# Nanobody variants against methionyl-tRNA formyltransferase

The target is bacterial methionyl-tRNA formyltransferase, which formylates the methionine on initiator tRNA. The sequence used may be a single domain.

Target: MTRIVFMGTPDFSVPVLRRIIDDGYEVIGVVTQPDRPVGRKKVLTPPPVKVEALKQGIPVYQPEKIRQKEEMEKILSLNPDLIITAAFGQILPKEILDAPKHGCINVHASLLPELRGGAPI

Starting nanobody: QVQLQESGGGLVQAGGSLRLSCAASGRTFSIVAGGWFRQAPGTEREFVAAIFWSGGFTYYADSVKGRFTISIDKAKNTVYLQMNSLKPEDTAVYYCAAYAERGSGFYKIYWGQGTQVTVSS

Predicted complex (target, then binder):
């Protein structure tokens, strides 16, 4: 089974994650942006992809800066076979891009409306 | 390490109610979210409900919205699931889950042993 790490943050990335799981792929970890203050009370609010990862029972990594050595090492230690990104919001360092044996796939924003319209099918 | 112990399962007639409890022990200061999942024989485990410690955000599967209520007692490190208007299709083993921070920006899910809920018609 291909070991997938998914990287995404906003609500429109959630259908991509959900479709990968519904198609029977193994997502071993989710990488998303840190929680952010939202609203007048500045409540730290989890990104939509973090909420979906919890619903799916998947570990979550929230690096402040994925390019820092300690953060990269956490991701690399998962030994992903494939990385799929959808609006993650940080530039991946070469060390991460080169690590998965099947490479990295970015789901472009032009595909997101189709996936949202069909989720979950 | 976080350890979870469920209680409150059992046999109940359709239309009845049960309250599940999940007590957390160990490194409970690291818990940021709790949840409930369920699994019926011959099916995959499915999400039921989740609650985040900060902000009190709650999420429910569509199949239980309006019937189930998740809550927490932070002083007891306990998550509750109030299940009302139970249907035979709610019959399953119910698993408590806790989302706990294991390092800066890394969250892992811990699972309980499960408690059987059986709803008779």
């Amino acid at each position: 089974m291909t070991r997938i790490v998914f990287m995404g943050t906003p609500d429109f990335s959630v259908p991509v994650l959900r479709r990968i799981i519904d198609d029977g792929y193994e997502v071993i970890g989710v990488v998303t942006q840190p929680d952010r203050p939202v609203g007048r009370k500045k409540v730290l609010t989890p990104p939509p992809v973090k909420v979906e990862a919890l619903k799916q029972g998947i570990p979550v990594y929230q690096p402040e800066k994925i390019r820092q050595k300690e953060e990269m090492e956490k991701i690399l230690s998962l030994n992903p076979d494939l990385i799929i990104t959808a609006a993650f919001g940080q530039i991946l360092p070469k060390e991460i891009l080169d690590a998965p044996k099947h490479g990295c796939i970015n789901v472009h924003a032009s595909l997101l409306p189709e996936l949202r319209g069909g989720a979950p099918i | 390490q976080v350890q979870l112990q469920e209680s409150g399962g059992g046999l109940v007639q359709a239309g009845g109610s049960l309250r599940l409890s999940c007590a957390a022990s160990g490194r409970t200061f690291s818990i940021v979210a709790g949840g409930w999942f369920r699994q019926a024989p011959g099916t995959e485990r499915e999400f039921v409900a989740a609650i985040f410690w900060s902000g009190g955000f709650t999420y429910y599967a569509d199949s239980v919205k309006g019937r189930f209520t998740i809550s927490i007692d932070k002083a007891k490190n306990t998550v509750y699931l109030q299940m009302n208007s139970l249907k035979p299709e709610d019959t399953a083993v119910y698993y408590c889950a806790a989302y706990a921070e294991r390092g800066s920006g890394f969250y892992k899910i811990y699972w309980g042993q499960g408690t059987q809920v059986t709803v008779s018609s």

The site spans the target's V43–P46, the helix carrying V51, L54 and K55, the G57–Q62 segment and a helix around K74. Numbering runs sequentially along each chain, without an antibody scheme. All structures here, and all verdicts on binding, come from computation rather than measurement. Each variant is built on the best design so far, called the parent, and mutated positions always belong to the nanobody.

## 1. Positions 106 and 107

With F to K at position 106 and Y to W at position 107, the modelled interface deteriorates sharply. In the parent's CDR3, F106 rests on target Y61, while Y107 lies against target V60 and Q62 and forms a backbone hydrogen bond with V60. The variant cannot be placed reliably, perhaps because charged lysine replaces a hydrophobic contact.

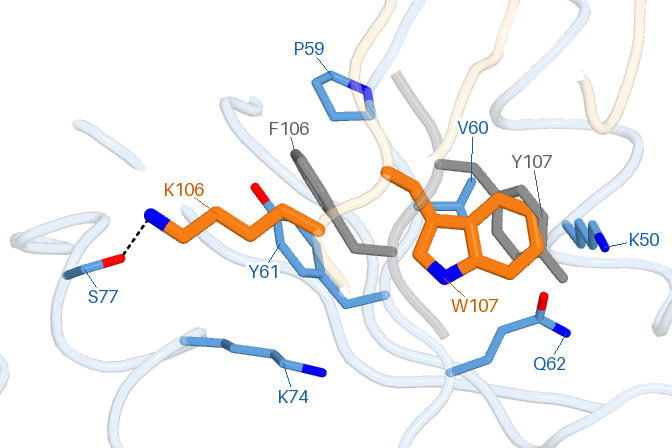
F106K and Y107W near target V60, Y61 and Q62, with old side chains gray, new ones orange and target residues blue. Only one of the repeated predictions is pictured each time, with dashes for its possible hydrogen bonds; the description keeps to bonds found in a majority of the models.

## 2. Positions 33 and 109

A to Y at position 33 and I to Y at position 109 make the nanobody far less likely to bind, by the model. A33 in CDR1 only grazes target L54, and I109 in CDR3 sits against target G57. No dependable pose emerges, so crowding by either ring is only a guess.

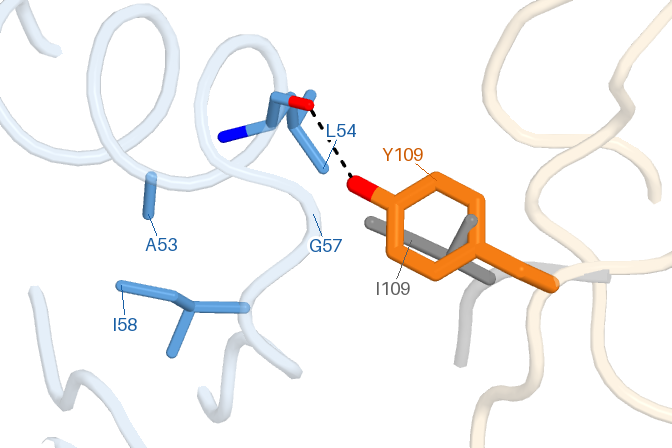
I109Y beside target L54, G57 and I58.

## 3. Positions 50 and 104

This variant carries A to R at position 50 and S to W at position 104, and is predicted to bind much more weakly. The parent's A50 in CDR2 brushes target L54, and S104 makes a backbone hydrogen bond to target K74. Both replacements are much bulkier and may not fit, though the pose is too uncertain to tell.

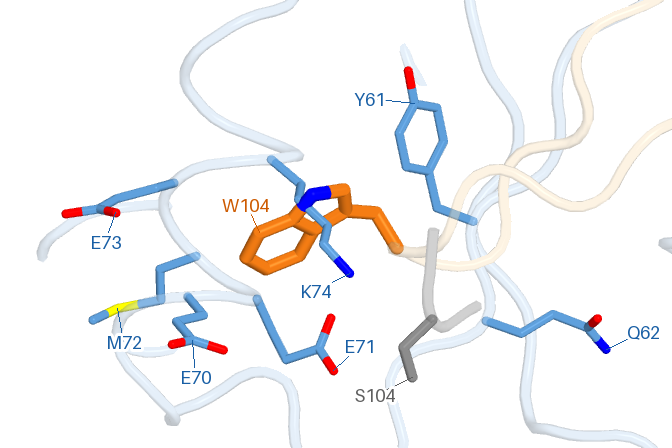
S104W, laid onto the earlier design's pose, near target Y61, E71 and K74.

## 4. Positions 99 and 104

After Y to V at position 99 and S to N at position 104, the modelled interface deteriorates badly. Y99 in CDR3 covers target L54 and V60 and hydrogen-bonds to the I58 backbone. Valine lacks that reach and hydroxyl, which could explain the unsettled pose, but the change at 104 may also contribute.

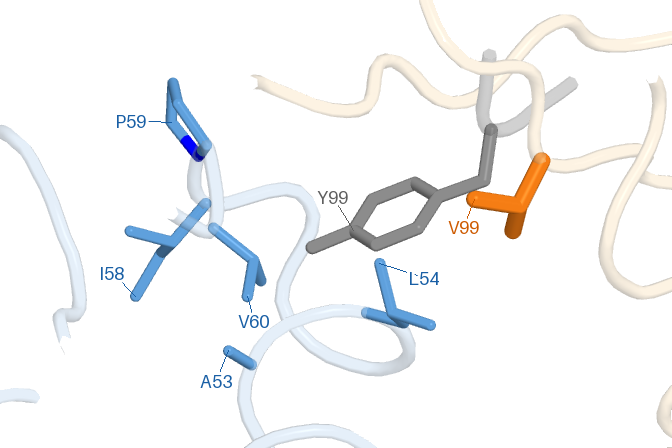
Y99V among target L54, I58 and V60.

## 5. Positions 57 and 59

F to Y at position 57 and Y to I at position 59, both in CDR2, give weaker predicted binding. Y57 keeps target T45 and P46 but loses V43, while I59 keeps target V51 but loses K55. CDR3 also lets go of target Q62. New contacts with target K50 and L78 apparently do not compensate.

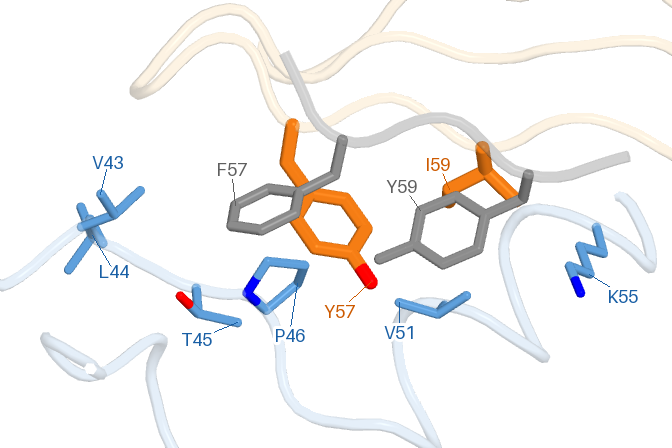
F57Y and Y59I with target V43, T45, P46, V51 and K55.

## 6. Positions 99 and 107

Combining Y to V at position 99 with Y to L at position 107 leaves the design much less likely to bind, by the model. Both rings that touch target V60 are gone, and no credible pose remains. V99 is shared with variant 4, which casts suspicion on it without isolating it.

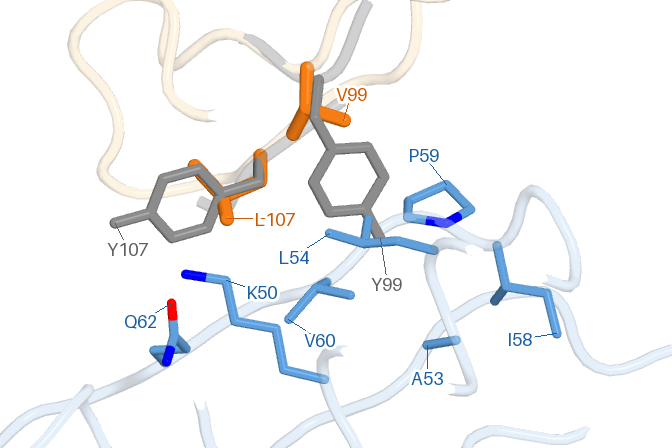
Y99V and Y107L around target L54, V60 and Q62.

## 7. Positions 59 and 109

With Y to L at position 59 and I to L at position 109, predicted binding is far weaker. The parent's Y59 spans target V51 and K55, and I109 meets target G57. Both positions stay hydrophobic, yet the pose becomes unreliable, for reasons the contacts do not reveal.

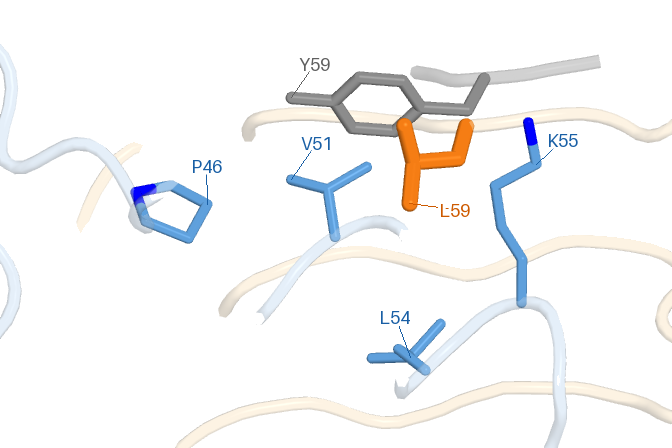
Y59L near target V51, L54 and K55.

## 8. Positions 57 and 59

The mutations are F to V at position 57 and Y to L at position 59, and the modelled interface deteriorates. L59 still reaches target V51 and K55, but V57 makes no lasting contact, giving up target V43, T45 and P46. That patch probably needs a broad ring. L59 allows a pose here, so it alone does not explain variant 7.

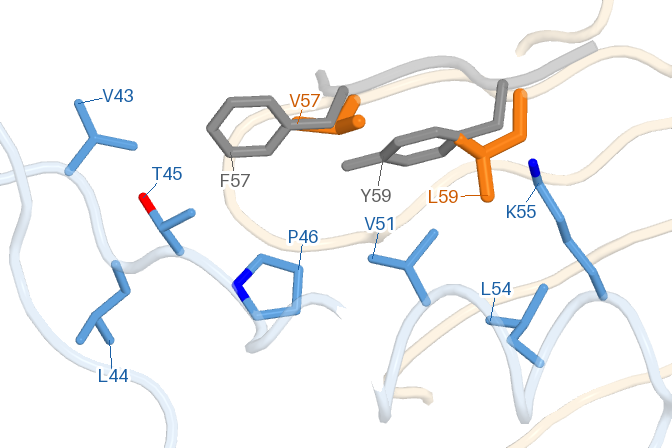
F57V and Y59L opposite target V43, T45, P46, V51 and K55.

## 9. Positions 50 and 109

A to V at position 50, together with I to L at position 109, makes binding far less likely, by the model. These modest changes next to target L54 and G57 leave no trustworthy pose. L109 recurs from variant 7, suggesting that side-chain shape matters there, although V50 could also be responsible.

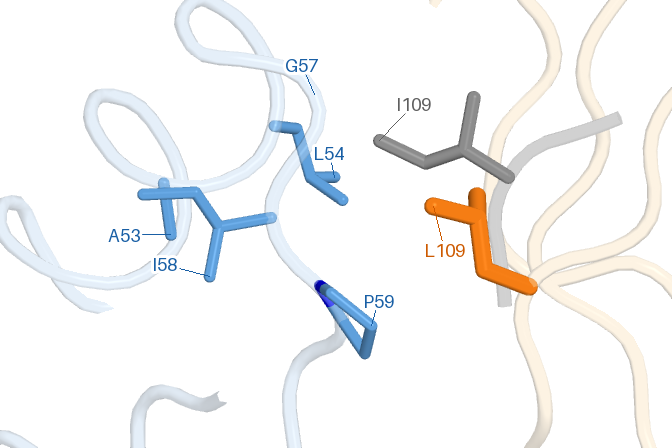
I109L beside target G57, I58 and P59.

## 10. Positions 33, 99 and 105

A to W at position 33, Y to W at position 99 and G to L at position 105 yield much weaker predicted binding. Positions 33 and 99 both face target L54, and G105 bonds backbone to backbone with target Q62. The added bulk may be too much in combination, but without a reliable pose no single mutation can be blamed.

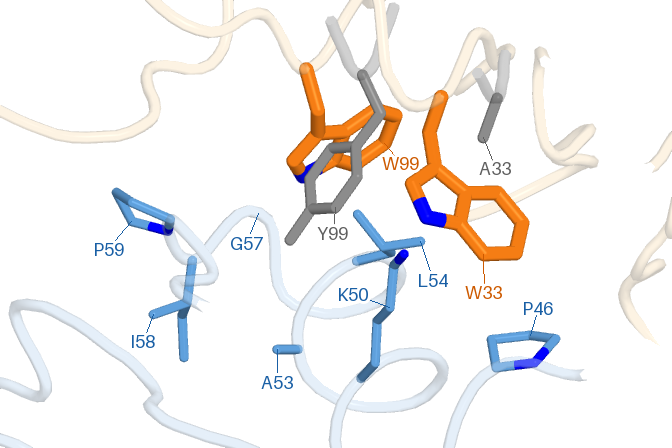
A33W and Y99W near target K50, L54 and I58.

## 11. Positions 104 and 106

When S to E at position 104 joins F to N at position 106, the modelled interface deteriorates severely. These residues meet target K74 and Y61 in the parent, but the variant finds no convincing placement. As in variant 1, a polar residue at 106 may be a poor partner for the target's ring.

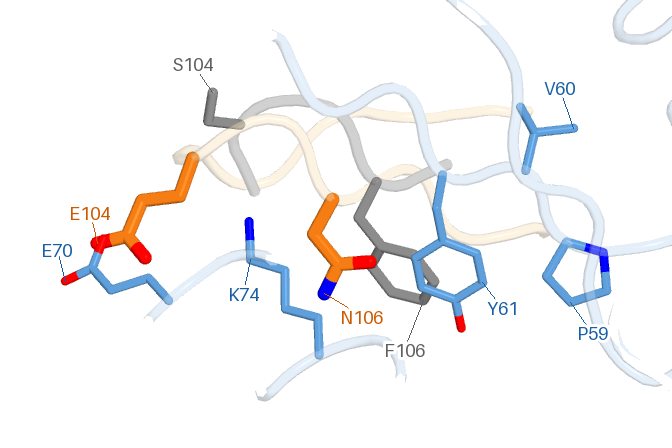
S104E and F106N near target Y61, E70 and K74.

## 12. Positions 106 and 107

With F to L at position 106 and Y to L at position 107, the modelled interface improves. L106 keeps target Y61 and adds P59. L107 loses target Q62 but retains V60 and the backbone hydrogen bond, which needs no ring. Y99 gains a bond to the target's L54 backbone, while G105 loses its bond to Q62. Hydrophobic character seems sufficient at both positions, and this variant becomes the parent.

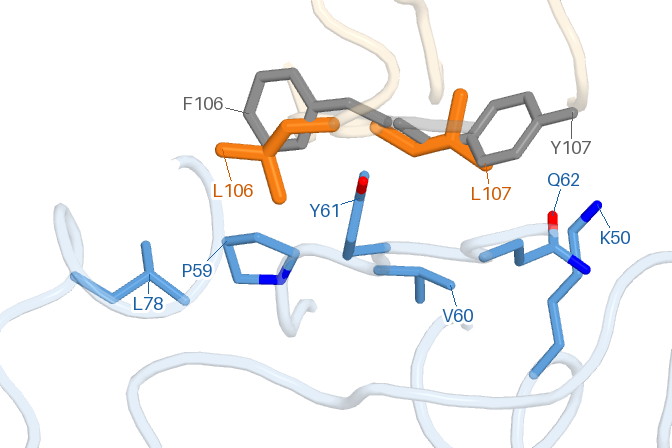
F106L and Y107L along target P59, V60, Y61 and Q62.

## 13. Positions 99, 101 and 106

Y to W at position 99, E to L at position 101 and L to W at position 106 give a design predicted to bind much more tightly. W106 extends beyond target P59 and Y61 to G29, V60, I75 and L78, and hydrogen-bonds to the K74 backbone. An indole offers both a broad nonpolar face and an NH donor, making it the likeliest contributor, though it is not tested alone.

W99 keeps target L54 and its backbone bond but gives up A53 and I58, which Y99 reaches in the parent. Position 101 has no stable target contact before or after, and K108 now touches target P59. All three mutations carry forward.

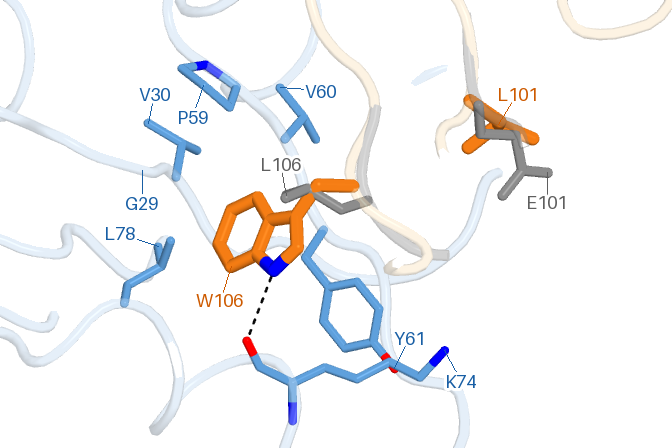
L106W and E101L, with target G29, P59, Y61, K74 and L78.

## 14. Positions 57, 105 and 108

The variant with F to Y at position 57, G to N at position 105 and K to R at position 108 is far less likely to bind, by the model. Y57 hydrogen-bonds to target T45 but again loses V43. N105 bonds to target Q62, E71 and K74, while R108 leaves P59. Meanwhile W106 loses target G29, S104 its bond to K74, and W99 its bond to L54. The new polar contacts seem to come at the cost of CDR3's fit.

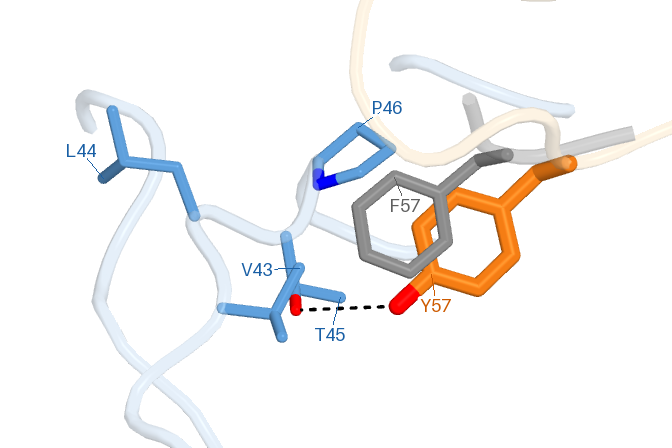
F57Y against target V43, T45 and P46.

## 15. Positions 104 and 106

S to Y at position 104 and W to Y at position 106 cause the modelled interface to deteriorate greatly. Y104 loses the bond to target K74 and only skims Q62 and E71. Y106 holds just target P59 and Y61, like the earlier phenylalanine and leucine a much smaller footprint than tryptophan's. Losing the hold on the K74 helix plausibly explains the drop.

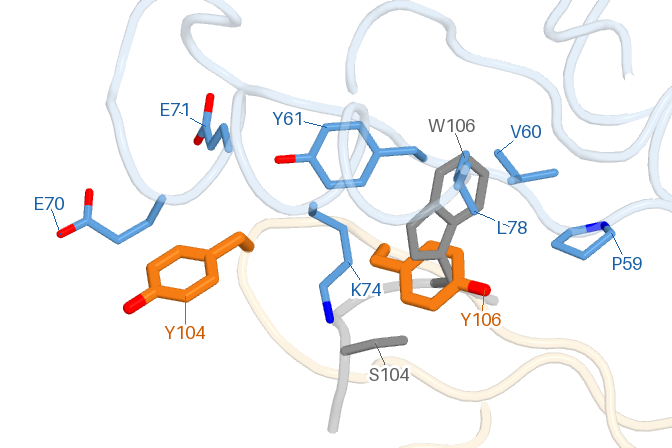
S104Y and W106Y near target P59, Y61, K74 and L78.

## 16. Positions 108 and 109

After K to V at position 108 and I to P at position 109, the nanobody is predicted to bind more tightly. P109 rests on target P59, where I109 met G57. V108 now only brushes P59, and W99 loses its bond to the target's L54 backbone. The contacts do not clearly explain the gain, though proline may stiffen the loop. This variant is the new parent.

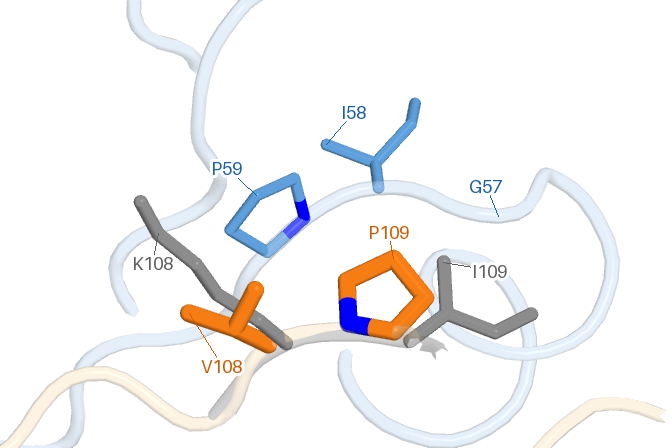
K108V and I109P beside target G57, I58 and P59.

## 17. Positions 57, 59 and 105

With F to H at position 57, Y to K at position 59 and G to N at position 105, predicted binding is much weaker. H57 retains only target P46, K59 still meets V51, and N105 leans on Y61. F52 loses target K50, and S104 again loses its bond to K74. Histidine may be too small and polar for its patch, and asparagine may disturb the CDR3 turn.

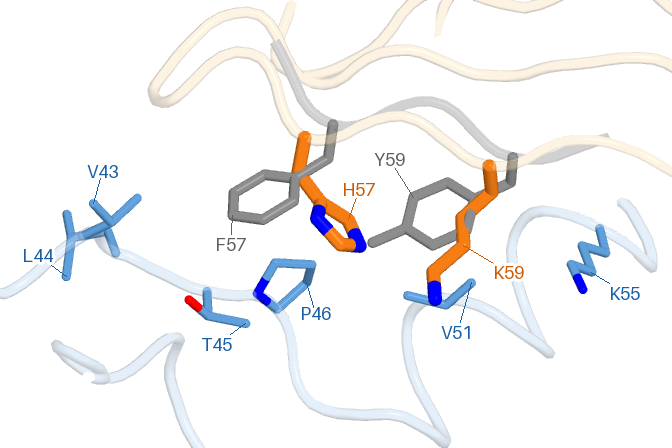
F57H and Y59K facing target V43, T45, P46 and V51.

## What this target wants

The best design is variant 16, with W99, L101, W106, L107, V108 and P109. It has a confidently modelled interface and is predicted to bind much more tightly than the start.

Final nanobody: QVQLQESGGGLVQAGGSLRLSCAASGRTFSIVAGGWFRQAPGTEREFVAAIFWSGGFTYYADSVKGRFTISIDKAKNTVYLQMNSLKPEDTAVYYCAAWALRGSGWLVPYWGQGTQVTVSS

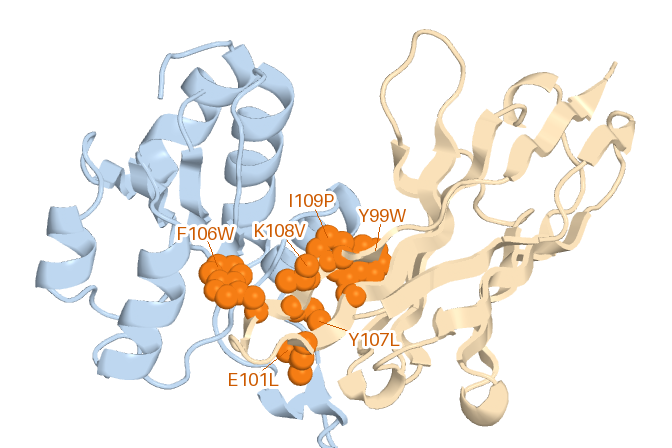
The final complex, with the target pale blue, the nanobody pale orange and side chains that differ from the start as orange spheres.

The predictions favor a largely hydrophobic interface. In CDR3, they favor tryptophan at 106, bridging the target's P59–Y61 segment and K74 helix, and a large aromatic at 99 over target L54. Leucine suffices at 107, whose backbone pairs with target V60, and valine and proline suit 108 and 109 near target P59. In CDR2, the preferred residues are F57 on target V43, T45 and P46, and Y59 on V51. Binder F52 covers target P46, K50 and L54, while framework F37 and F47 meet K55 and W111 meets G57, though these four are never varied.

The predictions argue against polar residues at 106, valine at 99, leucine or tyrosine at 109, and replacing F57 or Y59. They also favor leaving A33, A50, S104 and G105 small. Because mutations always come in groups, each preference is an inference.